# Reading a nanobody's interface with HsaB

The starting design is a 126-residue nanobody modelled against HsaB, the reductase subunit of a flavin-dependent monooxygenase from Actinomycetota. Its binding loops, CDR1, CDR2 and CDR3, lie across a target strand and a neighbouring helix. All structures and effects described here are computed predictions about the interface, not measurements.

Target sequence: MNRQTPAATAPGGGPSDDPDLFRQVLGHYPTGVTVVTAKEPDGTPVGMVIGSFTSVSLDPPLVAFLPGRSSTTWPRIMAGGAFCVNVLAAGQEGRCRDVSAKAPDVFDRHPWRGAPSGSPVLAGAVAWIDCDIADVWTLGDHYFVLGRVRELGVEKTGVSPLVFSRGRLAPLPPRRDHDESADYTWPDWF

Starting nanobody: EVQLVESGGGLVQPGGSLRLSCAASGRLGVVILEAWYRQAPGKGRELVAGINIFNKINYADSVKGRFTISRDNAKNTLYLQMNSLRPEDTAVYYCVAKFRYFNLDLKGSAVDVEYWGQGTLVTVSS

This is the structural model for those sequences.
Amino acid sequence: MNRQTPAATAPGGGPSDDPDLFRQVLGHYPTGVTVVTAKEPDGTPVGMVIGSFTSVSLDPPLVAFLPGRSSTTWPRIMAGGAFCVNVLAAGQEGRCRDVSAKAPDVFDRHPWRGAPSGSPVLAGAVAWIDCDIADVWTLGDHYFVLGRVRELGVEKTGVSPLVFSRGRLAPLPPRRDHDESADYTWPDWF
Amino acid sequence: EVQLVESGGGLVQPGGSLRLSCAASGRLGVVILEAWYRQAPGKGRELVAGINIFNKINYADSVKGRFTISRDNAKNTLYLQMNSLRPEDTAVYYCVAKFRYFNLDLKGSAVDVEYWGQGTLVTVSS
């Protein structure tokens, strides 16, 4: 590949012209890694890996995640009407892989407890957010799932969260204890 | 409100082909079912083809191998490709979509709403 190729410039253009460009550009936005868990009406636990998770509102307390319309797990979550978002910690890459592969014994192999909704809180997760489904929109090839928060908590302190960036899972580096100048508050962060 | 608009019906000779389209507009909930039904003169409505919430497709036995249901998510459009048409396929074809909606203020509550198009006439004459 010659240095003067178009790849040496920042590519631009409409997303309909190059769908791989859409994925490439959005892959530069780092996300946390979550497992959204639920129970089906018969009590069977289910989970799916979600990177597209966000807070929506402080009052009322709302969050959202965006499952694909092709997901065979989303209908099972929806049937129970509730879910729990588990923020994964460093070292939980194996759980992420097992859930993504839809391993049939994933909830037997990885310890969990029930949130107030009954949805699994995964052992070792950084934080959990237990929700009712409040609304769902169909937006292109995804759903926008709005959750009303029942309860939430920090499960483990002092551990790094798992980050997804450019197709890779990696832990967030530990914060340096002596650098107080790095602390700041952004008033519109949420 | 969701609106379903069918197109593509018409008159065709036996052995011919037609493609029906159904464009959905409005606030779409969770898709529970997308389907084509038909009603021949003097008969009840019957399911022709459907796509369920798990994206599984089923066909009536009378159309298997001849009809193909598909969906274009970008256009919110459901299609029915009808090949090898027979006089007994003559009917009004209806697009049907069932959505689940949630209310922000209701914990665990959901409402299923079923929408029907106006129908498009397919006539297969010999």

Numbering runs sequentially along each chain, without an antibody scheme. In CDR1, R27 forms a salt bridge with target D135, while the backbone of L28 and G29 hydrogen-bonds to target T138. CDR2 sets I53 and F54 against the helix around target P75. From CDR3, F102 and L104 reach the strand around target A134.

Each design is built on the best one so far, the template, and compared with it.

## The helix and its neighbouring strand

Is F54D a replacement I'd regret ordering?

Prediction: Probably; modelled binding gets worse. In the template, the binder's F54 ring rests against target T72, P75 and R76. With aspartate, the nanobody cannot be placed reliably, so its new contacts are unknown. A small, charged side chain plausibly cannot replace that broad packing surface, even with an arginine nearby.

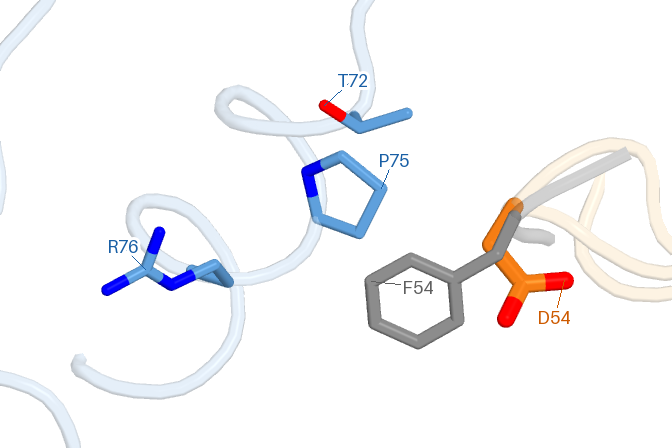
F54D beside target T72, P75 and R76, with the old side chain gray, the new one orange and target residues blue. Dashes in these pictures mark polar contacts in a single prediction; the description keeps to bonds found in a majority of the models.

Do I32L and F102Y make this a better or a worse binder?

Prediction: A better binder, as computed, and the new template. Y102 keeps the ring's contacts with target I133, D135 and V136, adds A134 and leaves M78. Binder position 32 only grazes target M78 before and after. Elsewhere, binder E34 gains a salt bridge to target R69, and binder V31 meets target T138. Tyrosine may suit the partly polar strand surface, but neither replacement is tested alone.

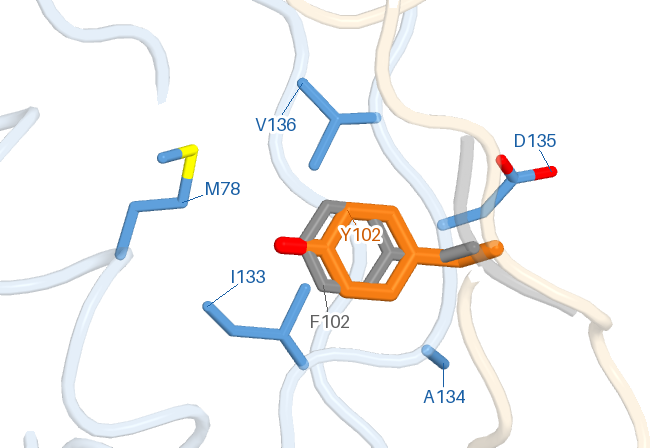
F102Y with target M78 and the strand from I133 to V136.

At a best estimate, do G29H and I53L strengthen, weaken or preserve binding?

Prediction: They weaken it greatly, by this estimate. The template's G29 backbone bonds to target T138, and its I53 sits against target P75 and M78. No dependable arrangement emerges for the variant. Histidine might crowd the strand, or leucine's different branching might fit the helix poorly.

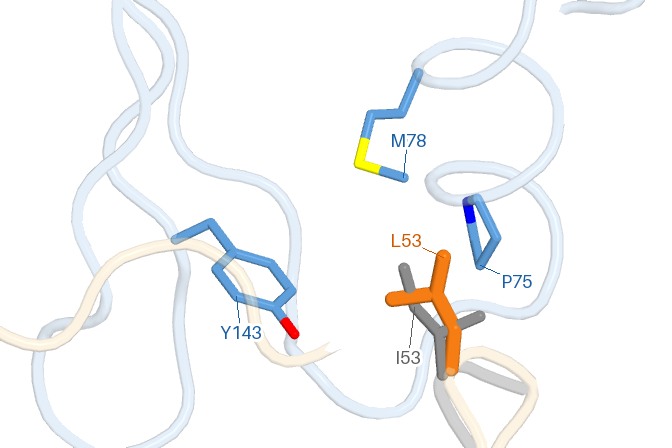
I53L near target P75, M78 and Y143.

Could L32H with G108R weaken the interaction?

Prediction: Yes, it likely weakens it a great deal. Binder L32 only brushes target M78, as binder G108 does target R148, and the variant's placement is too uncertain to read. Arginine could bring repelling charges together, or histidine could unsettle CDR1, but the old contacts do little to explain so large a loss.

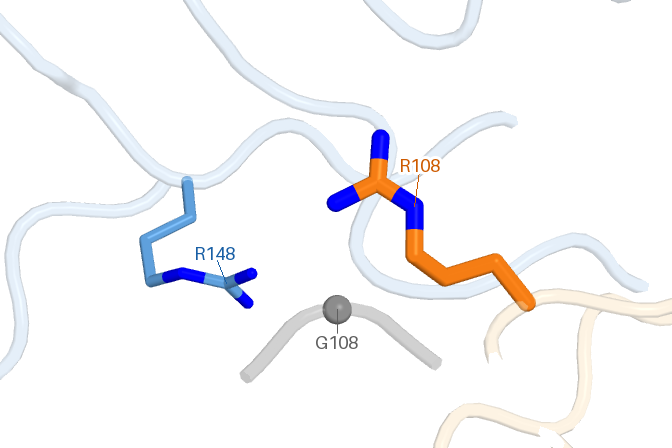
G108R near target R148, with the variant laid onto the template's pose.

## CDR1 along the strand

Would I regret ordering R27F together with G29N?

Prediction: Probably; binding is expected to get worse. Binder R27 pairs with target D135, bonds to the backbone of V136 and lies against W137. Phenylalanine keeps only the W137 contact. Binder N29 retains the bond to target T138 and adds one to the V136 backbone, while binder E34 and N55 lose their links to target R69. The added bond seemingly cannot cover these losses.

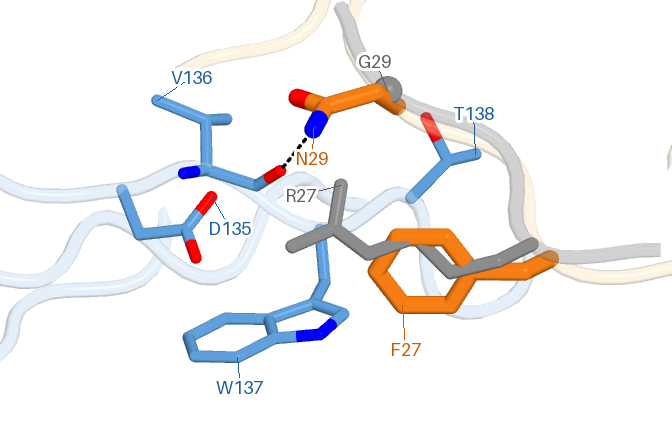
R27F and G29N along target D135, V136, W137 and T138.

Is the nanobody a better or a worse binder with R27M and N103T?

Prediction: A worse binder, in the model. M27 finds no lasting partner where arginine engages target D135, V136 and W137, and the same links to target R69 disappear. Binder position 103 remains at the fringe of target A134. Losing the positive charge is a plausible cause, though threonine may contribute.

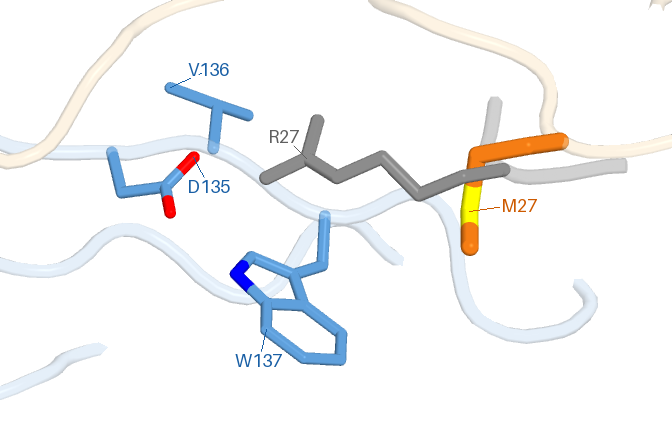
R27M beside target D135, V136 and W137.

## Around the helix and the target's R69 loop

What is the best estimate for F54T with R100I: stronger, weaker or preserved binding?

Prediction: Much weaker, by this estimate. The template's R100 hardly reaches target M78, whereas its F54 covers target T72, P75 and R76. The variant yields no trustworthy pose. Both designs that shrink F54 fare poorly, suggesting the helix favors a large nonpolar partner, although R100I may share the blame here.

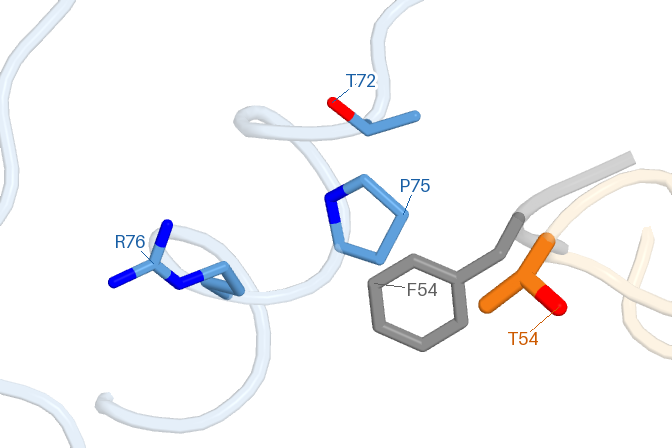
F54T with target T72, P75 and R76.

Could V30G and N55R weaken the interaction with the target?

Prediction: Unlikely; it is expected to stay similar, and the template is unchanged. Binder V30 nestles against target M78, V136 and Y143, which glycine merely skims. Binder V31 shifts from target T138 to Y143, perhaps filling in. R55 gives up asparagine's hydrogen bond to the backbone of target R69.

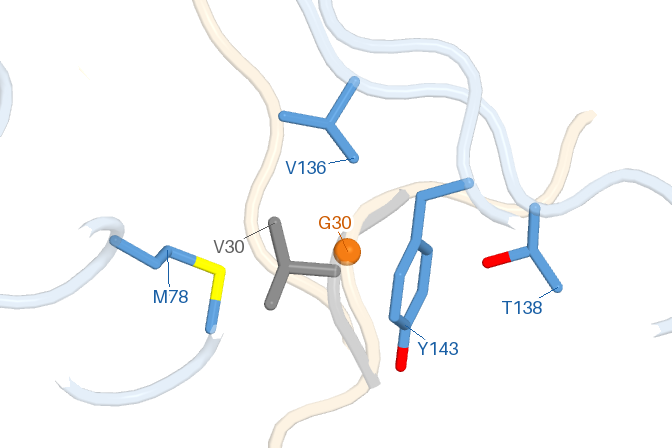
V30G among target M78, V136, T138 and Y143, with the old binder laid onto the new pose.

Is N55R on its own something I'd regret ordering?

Prediction: Probably; predicted binding gets worse. The bond to the target's R69 backbone gives way to a glancing contact with T72. Binder E34 also loses its salt bridge to target R69. A long, positive side chain may sit poorly near that arginine. The comparison suggests that V30G offsets this cost in the previous design.

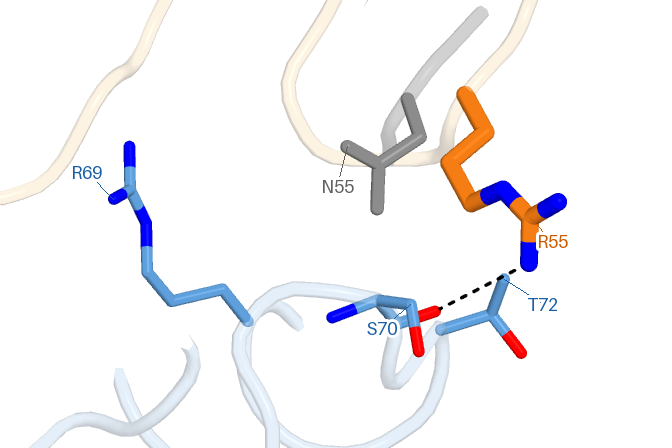
N55R beside target R69, S70 and T72.

## CDR3 and CDR1 around the strand

Does L106D turn the template into a better or a worse binder?

Prediction: A better binder, as modelled, so D106 is carried forward. Neither leucine nor aspartate holds a steady contact with the target, so the contacts do not explain the gain. One possibility is that a charged side chain suits an exposed loop position better than a greasy one.

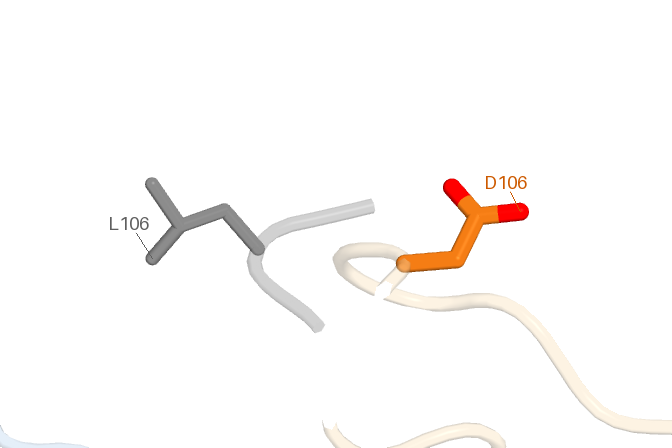
L106D, with the old binder laid onto the new pose and no target residue close enough to draw.

Would you estimate that R27V strengthens, weakens or preserves binding?

Prediction: It weakens it sharply, by this estimate. Valine just brushes target W137, losing arginine's salt bridge to D135 and hydrogen bond to the V136 backbone. This replacement isolates binder position 27, and suggests that a short hydrocarbon lacks the reach and charge the site favors.

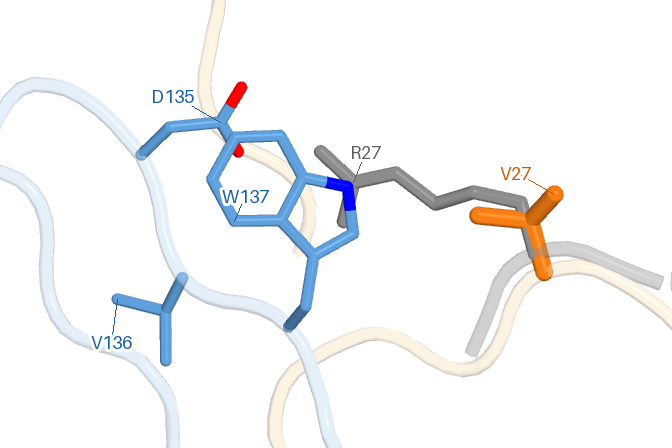
R27V next to target D135, V136 and W137.

Could R27L weaken the interaction?

Prediction: Yes, a large loss is expected. Leucine is longer than valine, yet it too only grazes target W137 and cannot supply arginine's polar bonds. Binder V31 also slips off target T138. With phenylalanine, methionine, valine and leucine all appearing in poorer designs, hydrophobic bulk looks like no substitute for arginine here.

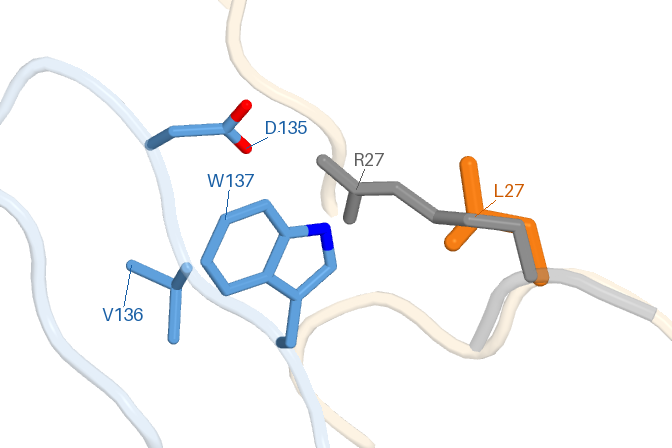
R27L next to target D135, V136 and W137.

Would I regret ordering I53M with L104Y?

Prediction: No, computed binding improves, and this becomes the template. Binder L104 offers a backbone hydrogen bond to target R148; tyrosine instead spreads across target L62, A134, D135 and L146. Binder M53 keeps isoleucine's contact with target P75 but leaves M78. CDR1 also adjusts, with V31 bonding to target Y143 and R27 moving off target W137. The ring's wider coverage is an appealing explanation, but the replacements cannot be credited separately.

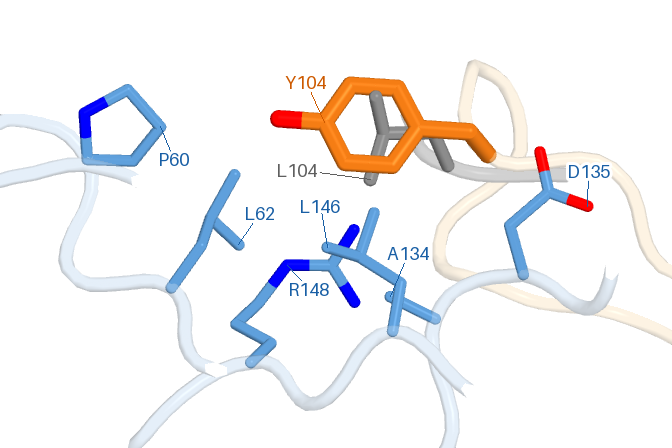
L104Y among target P60, L62, A134, D135, L146 and R148.

## Side chains near target M78 and A134

Do V30A and L32V give a better or a worse binder?

Prediction: Neither; modelled binding stays comparable, and the template stands. Alanine keeps valine's packing with target V136 but not with M78 or Y143, while binder position 32 still only skims target M78. Binder R27 regains its contacts with target V136 and W137, which may balance the losses.

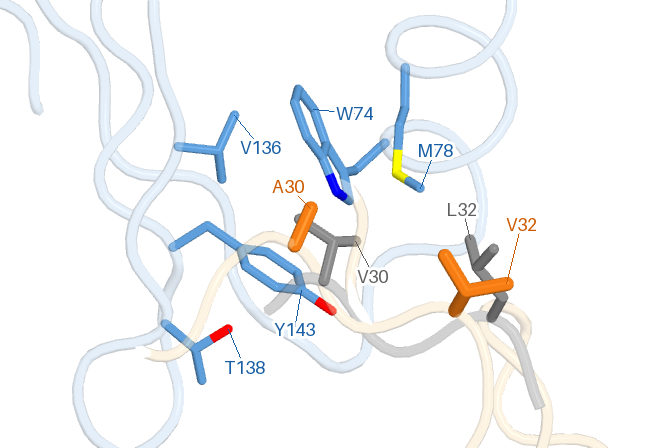
V30A and L32V with target W74, M78, V136, T138 and Y143.

By your best estimate, does N103V strengthen, weaken or preserve binding?

Prediction: It weakens it, by this estimate, so N103 stays. Either side chain scarcely meets target A134, but the neighbouring binder residue Y104 loses its packing against target L62 and D135. Asparagine may help shape the loop that presents this ring, a job that branched valine, and possibly threonine earlier, does less well.

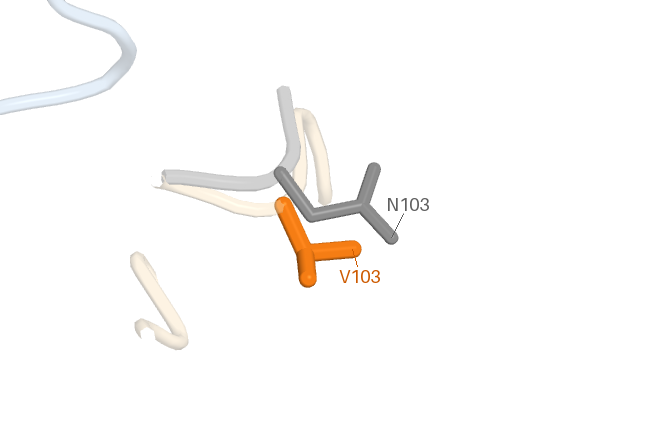
N103V, with no target residue close enough to draw.

## The whole interface

The best design overall carries I32L, I53M, F102Y, L104Y and L106D. It is predicted to bind far better than the start, and its interface is modelled with confidence.

Final nanobody: EVQLVESGGGLVQPGGSLRLSCAASGRLGVVLLEAWYRQAPGKGRELVAGINMFNKINYADSVKGRFTISRDNAKNTLYLQMNSLRPEDTAVYYCVAKFRYYNYDDKGSAVDVEYWGQGTLVTVSS

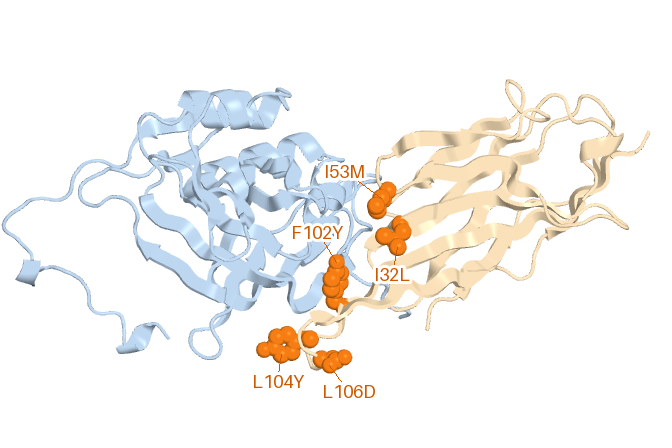
The final complex, with the target pale blue, the binder pale orange and side chains that differ from the start as orange spheres.

Along the strand, the predictions favor arginine at binder position 27, paired with target D135, and a CDR1 backbone that bonds to target T138 through L28 and G29. The best design also lays Y102 over target I133, D135 and V136, and extends Y104 toward target L62 and L146, though each tyrosine arrives with another replacement.

At the helix, they favor nonpolar packing on target P75 from binder F54 and an isoleucine or methionine at 53, with N55 bonding to the backbone of the nearby target loop. Binder N103 and D106 are preferred despite little direct contact, while position 30 tolerates smaller side chains in the pairings tried.

The predictions argue against hydrophobic replacements for binder R27, small polar residues at 54, N55R alone and valine at 103. The pairs G29H with I53L and L32H with G108R are also best avoided.